Student: The target is a response regulator transcription factor from Desulfolutivibrio, possibly just one domain of it.

Target sequence: MLIVDSDPLALAYHTHILSRHFCVATAQNAAEALNRLRQNGPFSVVVSDLFLPSPDGRSFLSKVRRLCPDIVHIVLADNPTPETIMNVINNNTIFGFFCKSAPPTKVIRKIRAALELHRQQTSLPLPYTRDVLSQEERSFLNELACSRPC

Starting minibinder: SAANANLKKAIAFIKAKAGIEFDDPIILSLLVPALKKAGVDASKVPGAIEISAKELLKLVFEGEWENYEFYYDIKTGKLYRRRKPQ

A model of the two together, with the target as the first chain:
């Protein structure tokens, strides 16, 4: 997996924790991250900061999608605005969206799910695995909005 | 109310993105500003009960939010609820 964050303290913290569970490559900026994706791949999962400036003005997330169309993307963010959240999600495929302060166990579990999702996407035996809206998925949507176990 | 209409839009956005797992603080970053857009003086709302952000999340996850009017108090930044008339 690849972890990308321009904040060296946040990068070191998450790398230290996640390296105990996963094989982790790191990058401090978009250019380094894209170089890693080209040369050190294949990668199944990217965990990145929301704000990664790029010299050409194109978003990091869109470049990752172009290079690695099957990669699973998780965002770690610090106090995002509603507009920023909506813009990122509307313009990119995101599997998880967490605060940087999220409990490490949540992030680890989501990365494991992301690795499994990537495995399913790259080894599709059936037509339903990517575009199936199952009864369980519809029931989950209803539980999120209508009811939730305490 | 305008606050509940804004809240409904935020909930609809989250529902439409079912493939994404949102951390609770990220969900609150969508819900609380939605209520703030139609903020009121909650001291002028009879029967309003103060709630926490955690209780707002619980009511949204349970689907019980549709049974309440929600308020953001412009003076204190606190959240309130009042049960809708039946």
């Amino acid at each position: 997996m690849l972890i990308v964050d321009s904040d060296p303290l946040a990068l070191a913290y998450h790398t230290h924790i996640l390296s105990r569970h996963f094989c982790v490559a790191t990058a401090q900026n978009a250019a380094e991250a894209l170089n890693r994706l080209r040369q050190n791949g294949p990668f199944s999962v990217v965990v990145s900061d929301l704000f990664l400036p790029s010299p050409d003005g194109r978003s990091f997330l869109s470049k990752v999608r172009r290079l690695c169309p099957d990669i699973v993307h998780i965002v770690l963010a610090d106090n995002p605005t509603p507009e920023t959240i909506m813009n990122v999600i509307n313009n990119n495929t995101i599997f998880g969206f967490f605060c940087k302060s999220a409990p490490p166990t949540k992030v680890i579990r989501k990365i494991r799910a992301a690795l499994e999702l990537h495995r399913q996407q790259t080894s599709l035996p059936l037509p339903y695995t990517r575009d199936v809206l199952s009864q369980e998925e519809r029931s989950f949507l209803n539980e999120l909005a209508c009811s939730r176990p305490c | 109310s305008a606050a509940n209409a804004n809240l409904k839009k935020a909930i609809a956005f989250i529902k439409a993105k079912a493939g994404i797992e949102f951390d609770d603080p990220i969900i609150l970053s969508l819900l609380v500003p939605a209520l703030k857009k139609a903020g009121v003086d909650a001291s002028k709302v009879p029967g309003a009960i103060e709630i926490s952000a955690k209780e707002l999340l619980k009511l949204v996850f349970e689907g019980e939010w549709e049974n309440y009017e929600f308020y953001y108090d412009i003076k204190t930044g606190k959240l309130y609820r009042r049960r809708k008339p039946q």

Tutor: Every structure and every effect on binding here comes from computation, not measurement.

Student: What does S29I+G63E do to the binder?

Tutor: The design ranks far worse than the parent, our best so far, which for now is the starting sequence. No reliable complex emerges. The binder's Ser29 only grazes the target's Pro80, Pro82 and Ile85, and its loop residue Gly63 has no lasting contact. Isoleucine adds bulk, while losing glycine may strain the loop, but the two effects can't be separated.

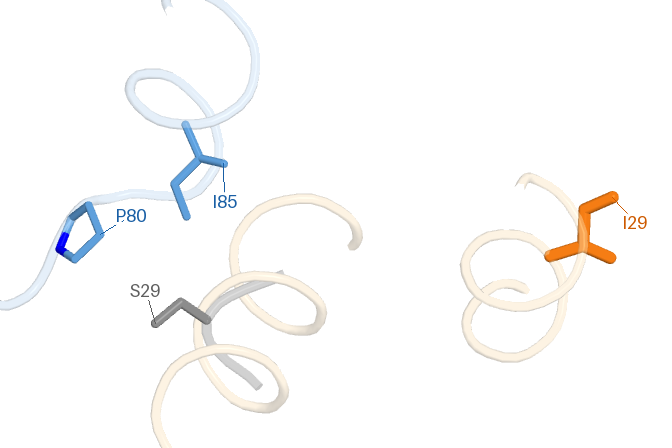
S29I near the target's Pro80 and Ile85, with the old side chain gray, the new one orange and target residues blue. Each close-up shows one of several predicted models, with close polar atoms joined by dashes; the description keeps to bonds found in a majority of the models.

Student: What about K17D+E62D?

Tutor: It ranks worse, and its placement is uncertain. In the parent's first helix, Lys17 lies against the target's Ile89 and hydrogen-bonds to Asn90. Aspartate is probably too short for both jobs, though the change at binder position 62, outside the interface, could also contribute.

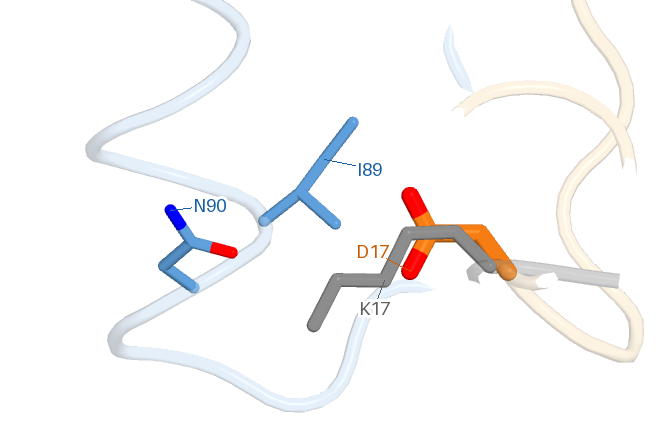
K17D beside the target's Ile89 and Asn90.

Student: And F13W+D23A?

Tutor: This is expected to be a much weaker binder, with no dependable binding mode. The parent's Phe13 rests on the target's Met86 and Ile89, where tryptophan may be too large. Its loop residue Asp23 pairs backbones with the target's Phe97, touches Phe98, hydrogen-bonds to the Cys99 backbone and forms a salt bridge with Lys106. Alanine can't supply those polar side-chain interactions.

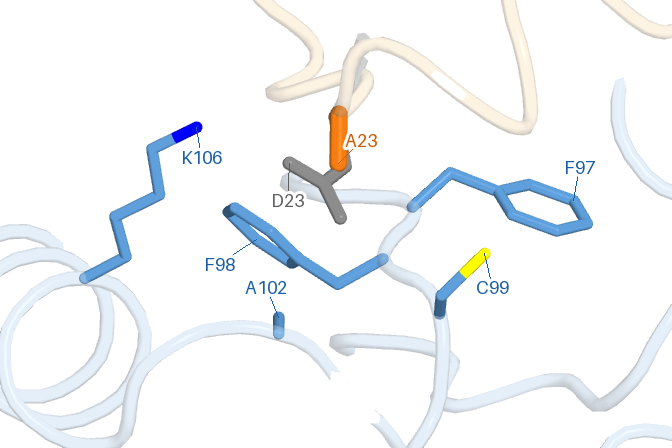
D23A among the target's Phe97, Phe98, Cys99 and Lys106.

Student: How does F22L+P33N fare?

Tutor: It ranks better and becomes the parent. In the binder's loop, Leu22 meets the target's Ile89 and Phe97, as phenylalanine did. In the second helix, Asn33 keeps proline's contact with the target's Pro82. Nearby, the binder's Phe13 gains Asn90, and its Ile26 gains Ile85 while losing Phe98. A smaller hydrophobic residue may let the surfaces settle together, or removing proline may relax the helix; neither substitution can take the credit alone.

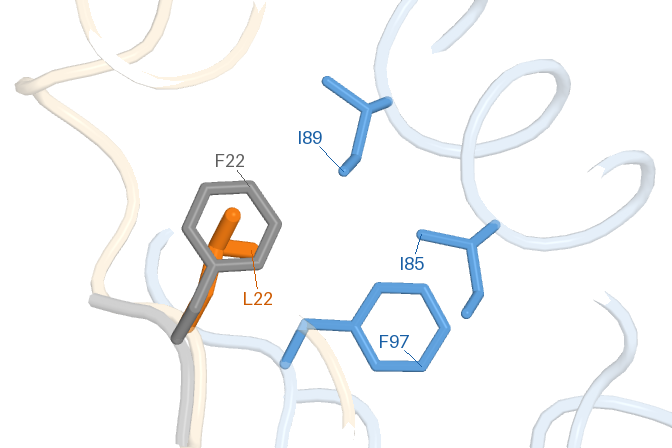
F22L with the target's Ile85, Ile89 and Phe97.

Student: What happens with F13V+D23A+L30V?

Tutor: The ranking is far worse, and the complex can't be placed reliably. Alanine again removes the binder's carboxylate at 23. The valines also shorten two hydrophobic side chains: Phe13, against the target's Met86, Ile89 and Asn90, and Leu30, against Pro82, Ile85 and Met86. That could leave the target's helix poorly covered.

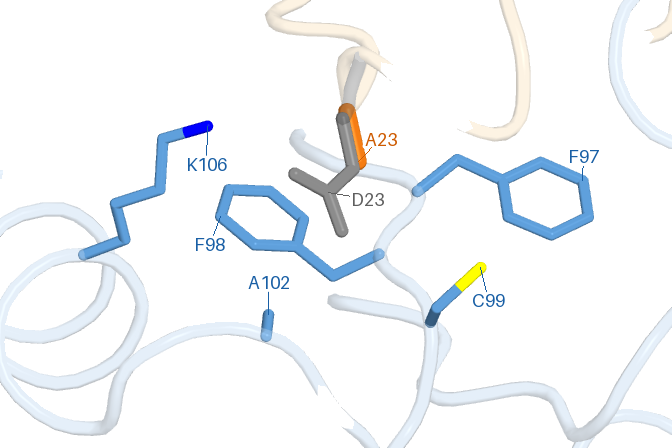
D23A near the target's Phe97, Cys99 and Lys106.

Student: Take E21D+L22K.

Tutor: A much weaker binder is expected, with no trustworthy pose. The parent's Glu21 makes backbone hydrogen bonds with the target's Phe95 and Phe97, leans on Phe98 and forms a salt bridge with Lys110. Aspartate keeps the charge with less reach. Lysine at 22 would bring a charge against the target's nonpolar Ile89 and Phe97, which is plausibly costly.

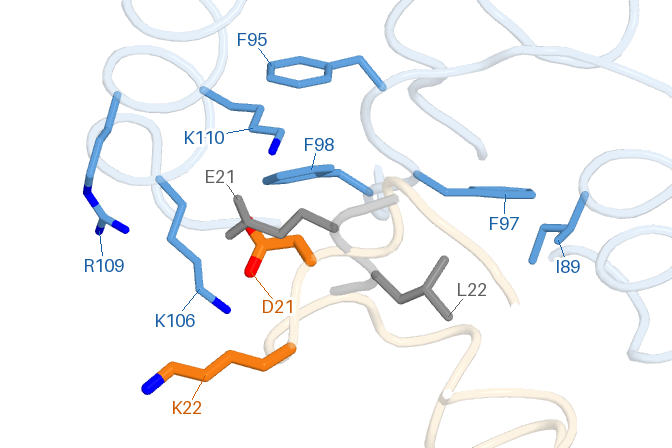
E21D+L22K facing the target's Ile89, Phe97, Phe98 and Lys110.

Student: What of I20F+E21K+L22F?

Tutor: That ranks far worse too, without a credible complex. The binder's Ile20 nestles against the target's Ile89, Ile94 and Gly96, so aromatic rings at both 20 and 22 may crowd the loop. Lysine at 21 also swaps attraction to the target's Lys110 for likely repulsion.

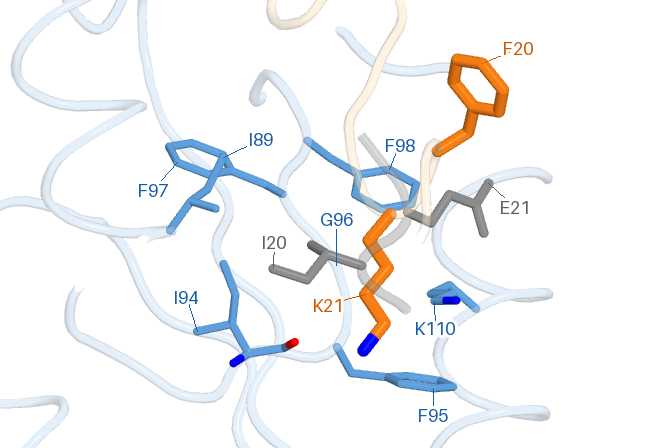
I20F+E21K by the target's Ile89, Ile94, Gly96 and Lys110.

Student: And L22E+N33S?

Tutor: The design is expected to be a far weaker binder, and its position is unresolved. Serine offers the target's Pro82 less surface than asparagine does, and glutamate replaces the leucine facing Ile89 and Phe97. Both charges have now fared badly at binder position 22, suggesting a need for hydrophobicity, although each came with another substitution.

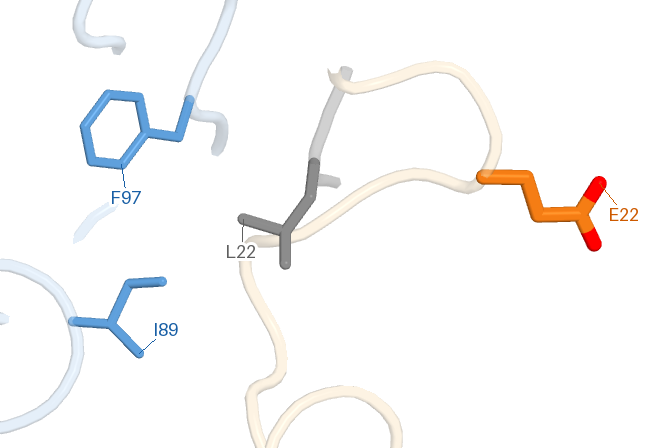
L22E next to the target's Ile89 and Phe97.

Student: Where does I20Y+E21D+D24L land?

Tutor: It ranks far worse than the parent, with no convincing arrangement of the two chains. Tyrosine brings a ring and a hydroxyl to Ile20's site by the target's Ile89 and Ile94. Aspartate shortens the partner of the target's Lys110, and leucine removes the binder's Asp24, an acid that brushes Lys106. Any of these could matter.

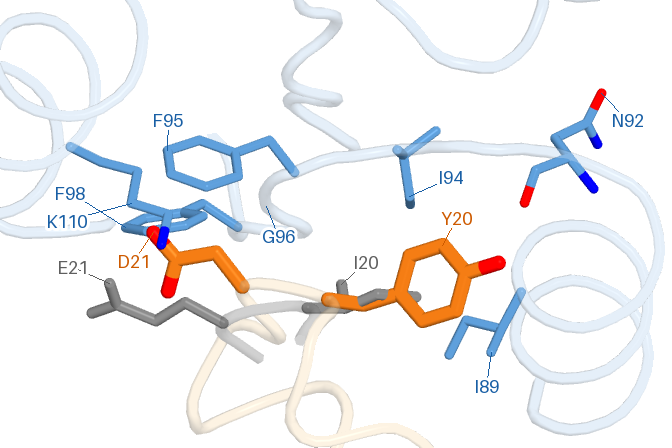
I20Y+E21D around the target's Ile89, Ile94, Phe98 and Lys110.

Student: How about F13V+I20E+L30P?

Tutor: Expect a much weaker binder; no pose is well supported. Valine takes away the ring over the target's Met86, and glutamate brings charge to Ile89 and Ile94. Proline replaces Leu30, which covers the target's Pro82, Ile85 and Met86, and may kink the binder's second helix.

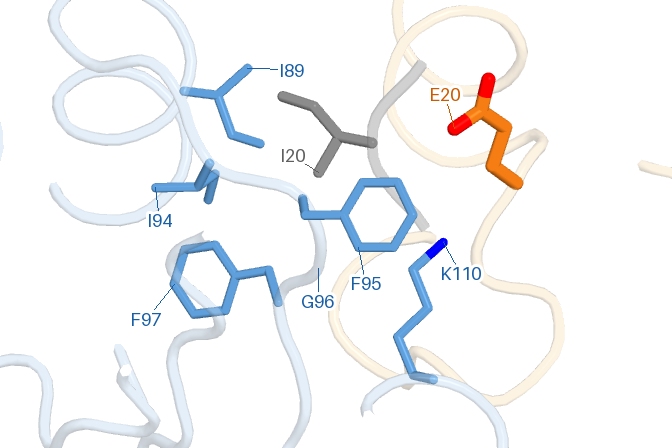
I20E close to the target's Ile89, Ile94 and Gly96.

Student: What comes of F13Y+P25Q+F61K?

Tutor: This is expected to be a stronger binder, so all three carry forward into the new parent. Tyr13 keeps the target's Met86 and Asn90, gives up Ile89 and adds a hydrogen bond to Asn90. Gln25 touches the target's Cys99 as proline did, and binder position 61 stays out of the interface. The salt bridge to the target's Lys106 passes from Asp23 to Asp24, and the binder's Ile26 regains Phe98. Tyrosine seems to suit a spot that is part nonpolar and part polar, but its contribution isn't isolated.

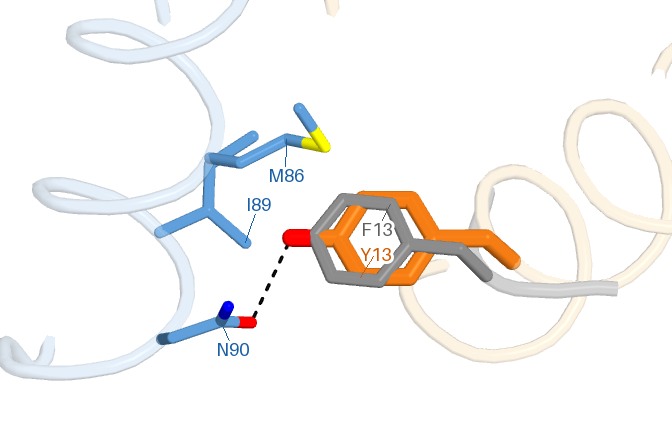
F13Y alongside the target's Met86, Ile89 and Asn90.

Student: Consider L22F+S29L.

Tutor: It ranks far worse. The binder's Phe22 touches the target's Ile89, just as leucine does in this parent, and its Leu29 presses on Pro80 and Ile85, which serine only skimmed. The contacts don't explain the drop, though they show that adding hydrophobic contact needn't help.

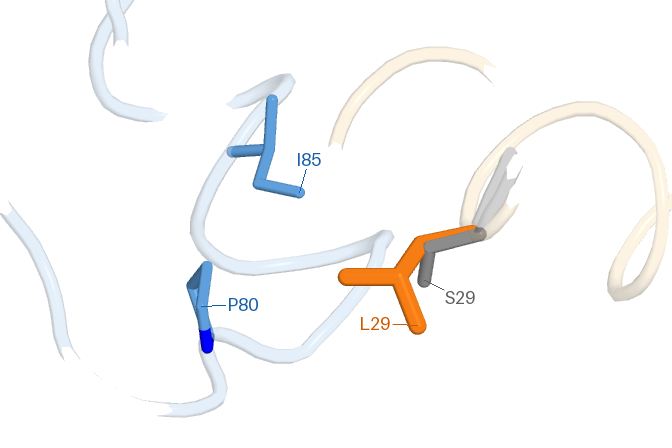
S29L against the target's Pro80 and Ile85.

Student: What about Y13Q+I26M+N33L?

Tutor: The prediction is for a much weaker binder. Gln13 keeps the target's Met86 but loses Asn90 and the hydrogen bond. Met26 reaches the same target residues as isoleucine, namely Pro80, Ile85, Phe97, Phe98 and Cys99, and Leu33 still meets Pro82. The binder's Lys17 even picks up Asn90, and its Asp23 makes added contact with Cys99. Losing tyrosine is the visible cost, though flexible methionine may also fit less snugly.

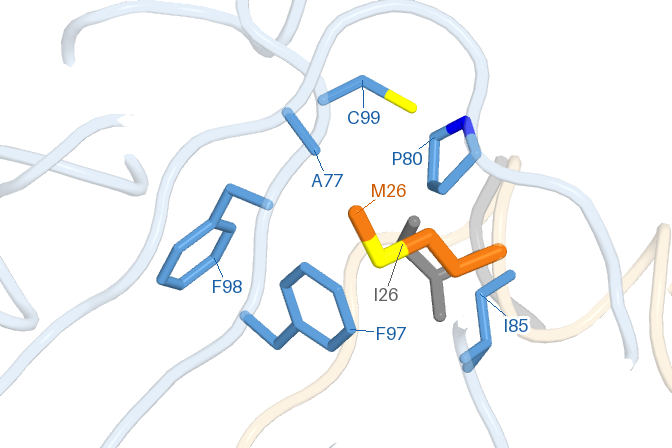
I26M amid the target's Pro80, Ile85, Phe97, Phe98 and Cys99.

Student: And K17Y+L22F+D24N?

Tutor: Its ranking is far worse, and the modelled complex is unreliable. The binder's Lys17 and Leu22 both lie on the target's Ile89, so two rings might compete for room. Neutral asparagine also can't keep Asp24's salt bridge to the target's Lys106.

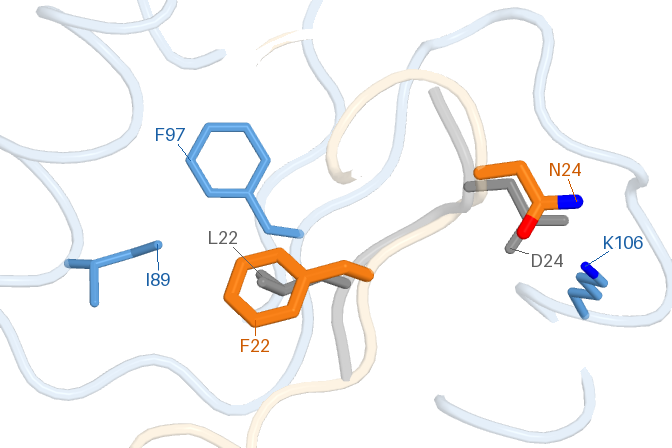
L22F+D24N with the target's Ile89, Phe97 and Lys106.

Student: What does Y13R+D23E+L30F give?

Tutor: It gives what is expected to be a far weaker binder, with no settled pose. Arginine replaces the ring at the target's Met86 and Asn90, and phenylalanine enlarges the residue facing Pro82, Ile85 and Met86. Glutamate keeps Asp23's charge, but its extra carbon may spoil the hydrogen bond to the target's Cys99 backbone.

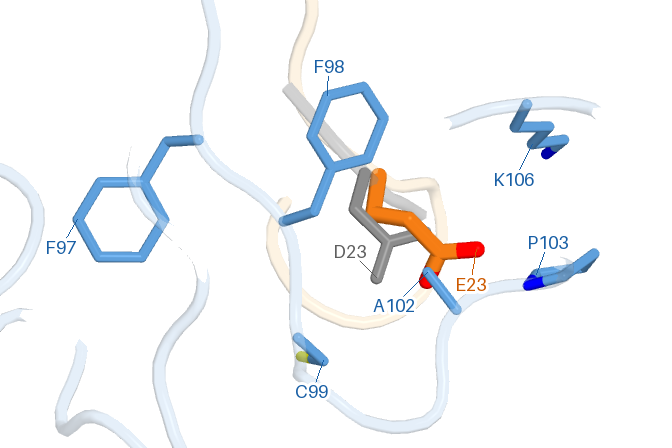
D23E beside the target's Phe97, Phe98, Cys99 and Lys106.

Student: How does L22F+I26T+S29I compare?

Tutor: It ranks worse. The binder's smaller, more polar Thr26 keeps the target's Ile85 and Phe97 but loses Pro80, Phe98 and Cys99, and its Asp23 loses the backbone hydrogen bond to Phe97. Meanwhile, Phe22 adds the target's Phe97 to its Ile89 contact, and Ile29 rests on Pro80, Pro82 and Ile85. So isoleucine can be accommodated at 29 here, but the gains apparently don't offset the losses.

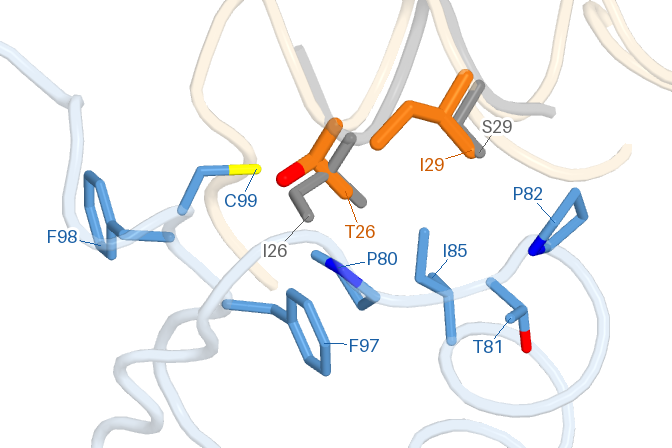
I26T+S29I near the target's Pro80, Pro82, Ile85 and Phe97.

Student: What happens with Y13Q+E21D+Q25L?

Tutor: The design ranks far worse. Gln13 again loses the target's Asn90, although the binder's Lys17 gains it. Asp21 preserves the backbone pairing and the salt bridge to the target's Lys110 but no longer touches Phe98. Leu25 still meets the target's Cys99, while Leu22 slips off Ile89. This suggests that keeping the charge pair isn't enough when the surrounding fit loosens.

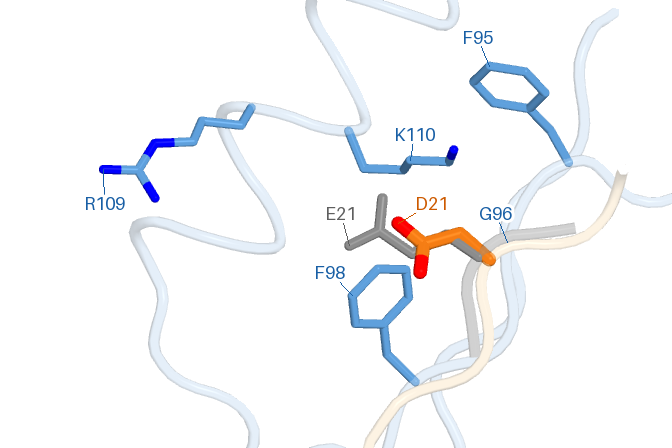
E21D by the target's Phe95, Phe98 and Lys110.

Student: And D24Q+I26W?

Tutor: A much weaker binder is predicted, with no reliable docking. Glutamine removes the charge paired with the target's Lys106, and tryptophan may overfill the space that the binder's Ile26 occupies among Pro80, Ile85, Phe97, Phe98 and Cys99.

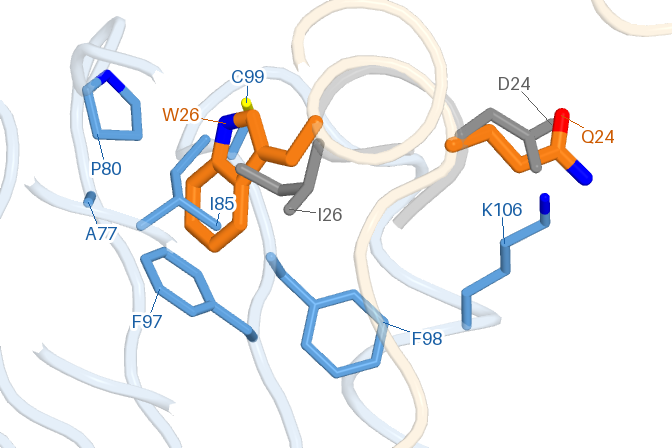
D24Q+I26W among the target's Pro80, Ile85, Phe97, Cys99 and Lys106.

Student: Which design is best overall?

Tutor: The one combining F22L+P33N with F13Y+P25Q+F61K. It ranks far better than the start, and its interface is predicted with confidence.

Final sequence: SAANANLKKAIAYIKAKAGIELDDQIILSLLVNALKKAGVDASKVPGAIEISAKELLKLVKEGEWENYEFYYDIKTGKLYRRRKPQ

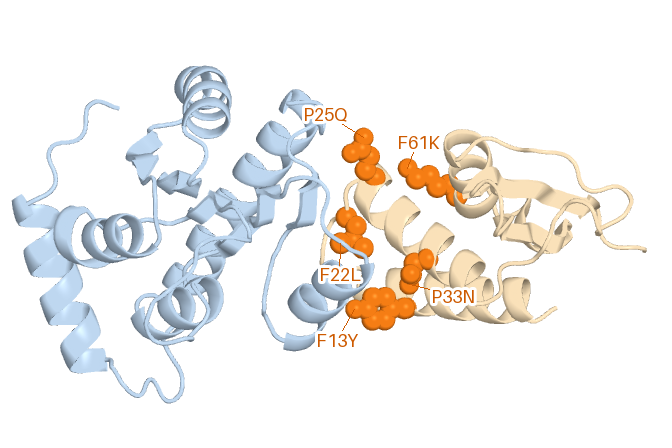
The final complex, with the target pale blue, the binder pale orange and side chains that differ from the start as orange spheres.

Student: What does this target want from a binder?

Tutor: Because substitutions came in groups, the preferences at single positions are inferences. The predictions favor a loop that pairs its backbone with the target's Phe95 and Phe97, flanked by medium-sized hydrophobic side chains. In the binder, Ile20 and Leu22 cover the target's Ile89, Ile26 fits between Pro80, Ile85 and the Phe97 to Cys99 strand, and Leu30 covers Pro82, Ile85 and Met86.

They also favor acids at three binder positions: Glu21 for the target's Lys110 and Phe98, Asp23 for the Cys99 backbone, and Asp24 for Lys106. At the edges, Tyr13 offers the target's Met86 a ring and Asn90 a hydrogen bond, Lys17 lays its long chain on Ile89, and the polar Gln25 and Asn33 are accepted beside Cys99 and Pro82.

The predictions argue against charge at binder positions 20 and 22, large rings at 20, 22, 26 and 30, and extra bulk at 29. They also discourage shrinking 26 or 30, replacing the tyrosine at 13, and changing the length or charge of the three acids.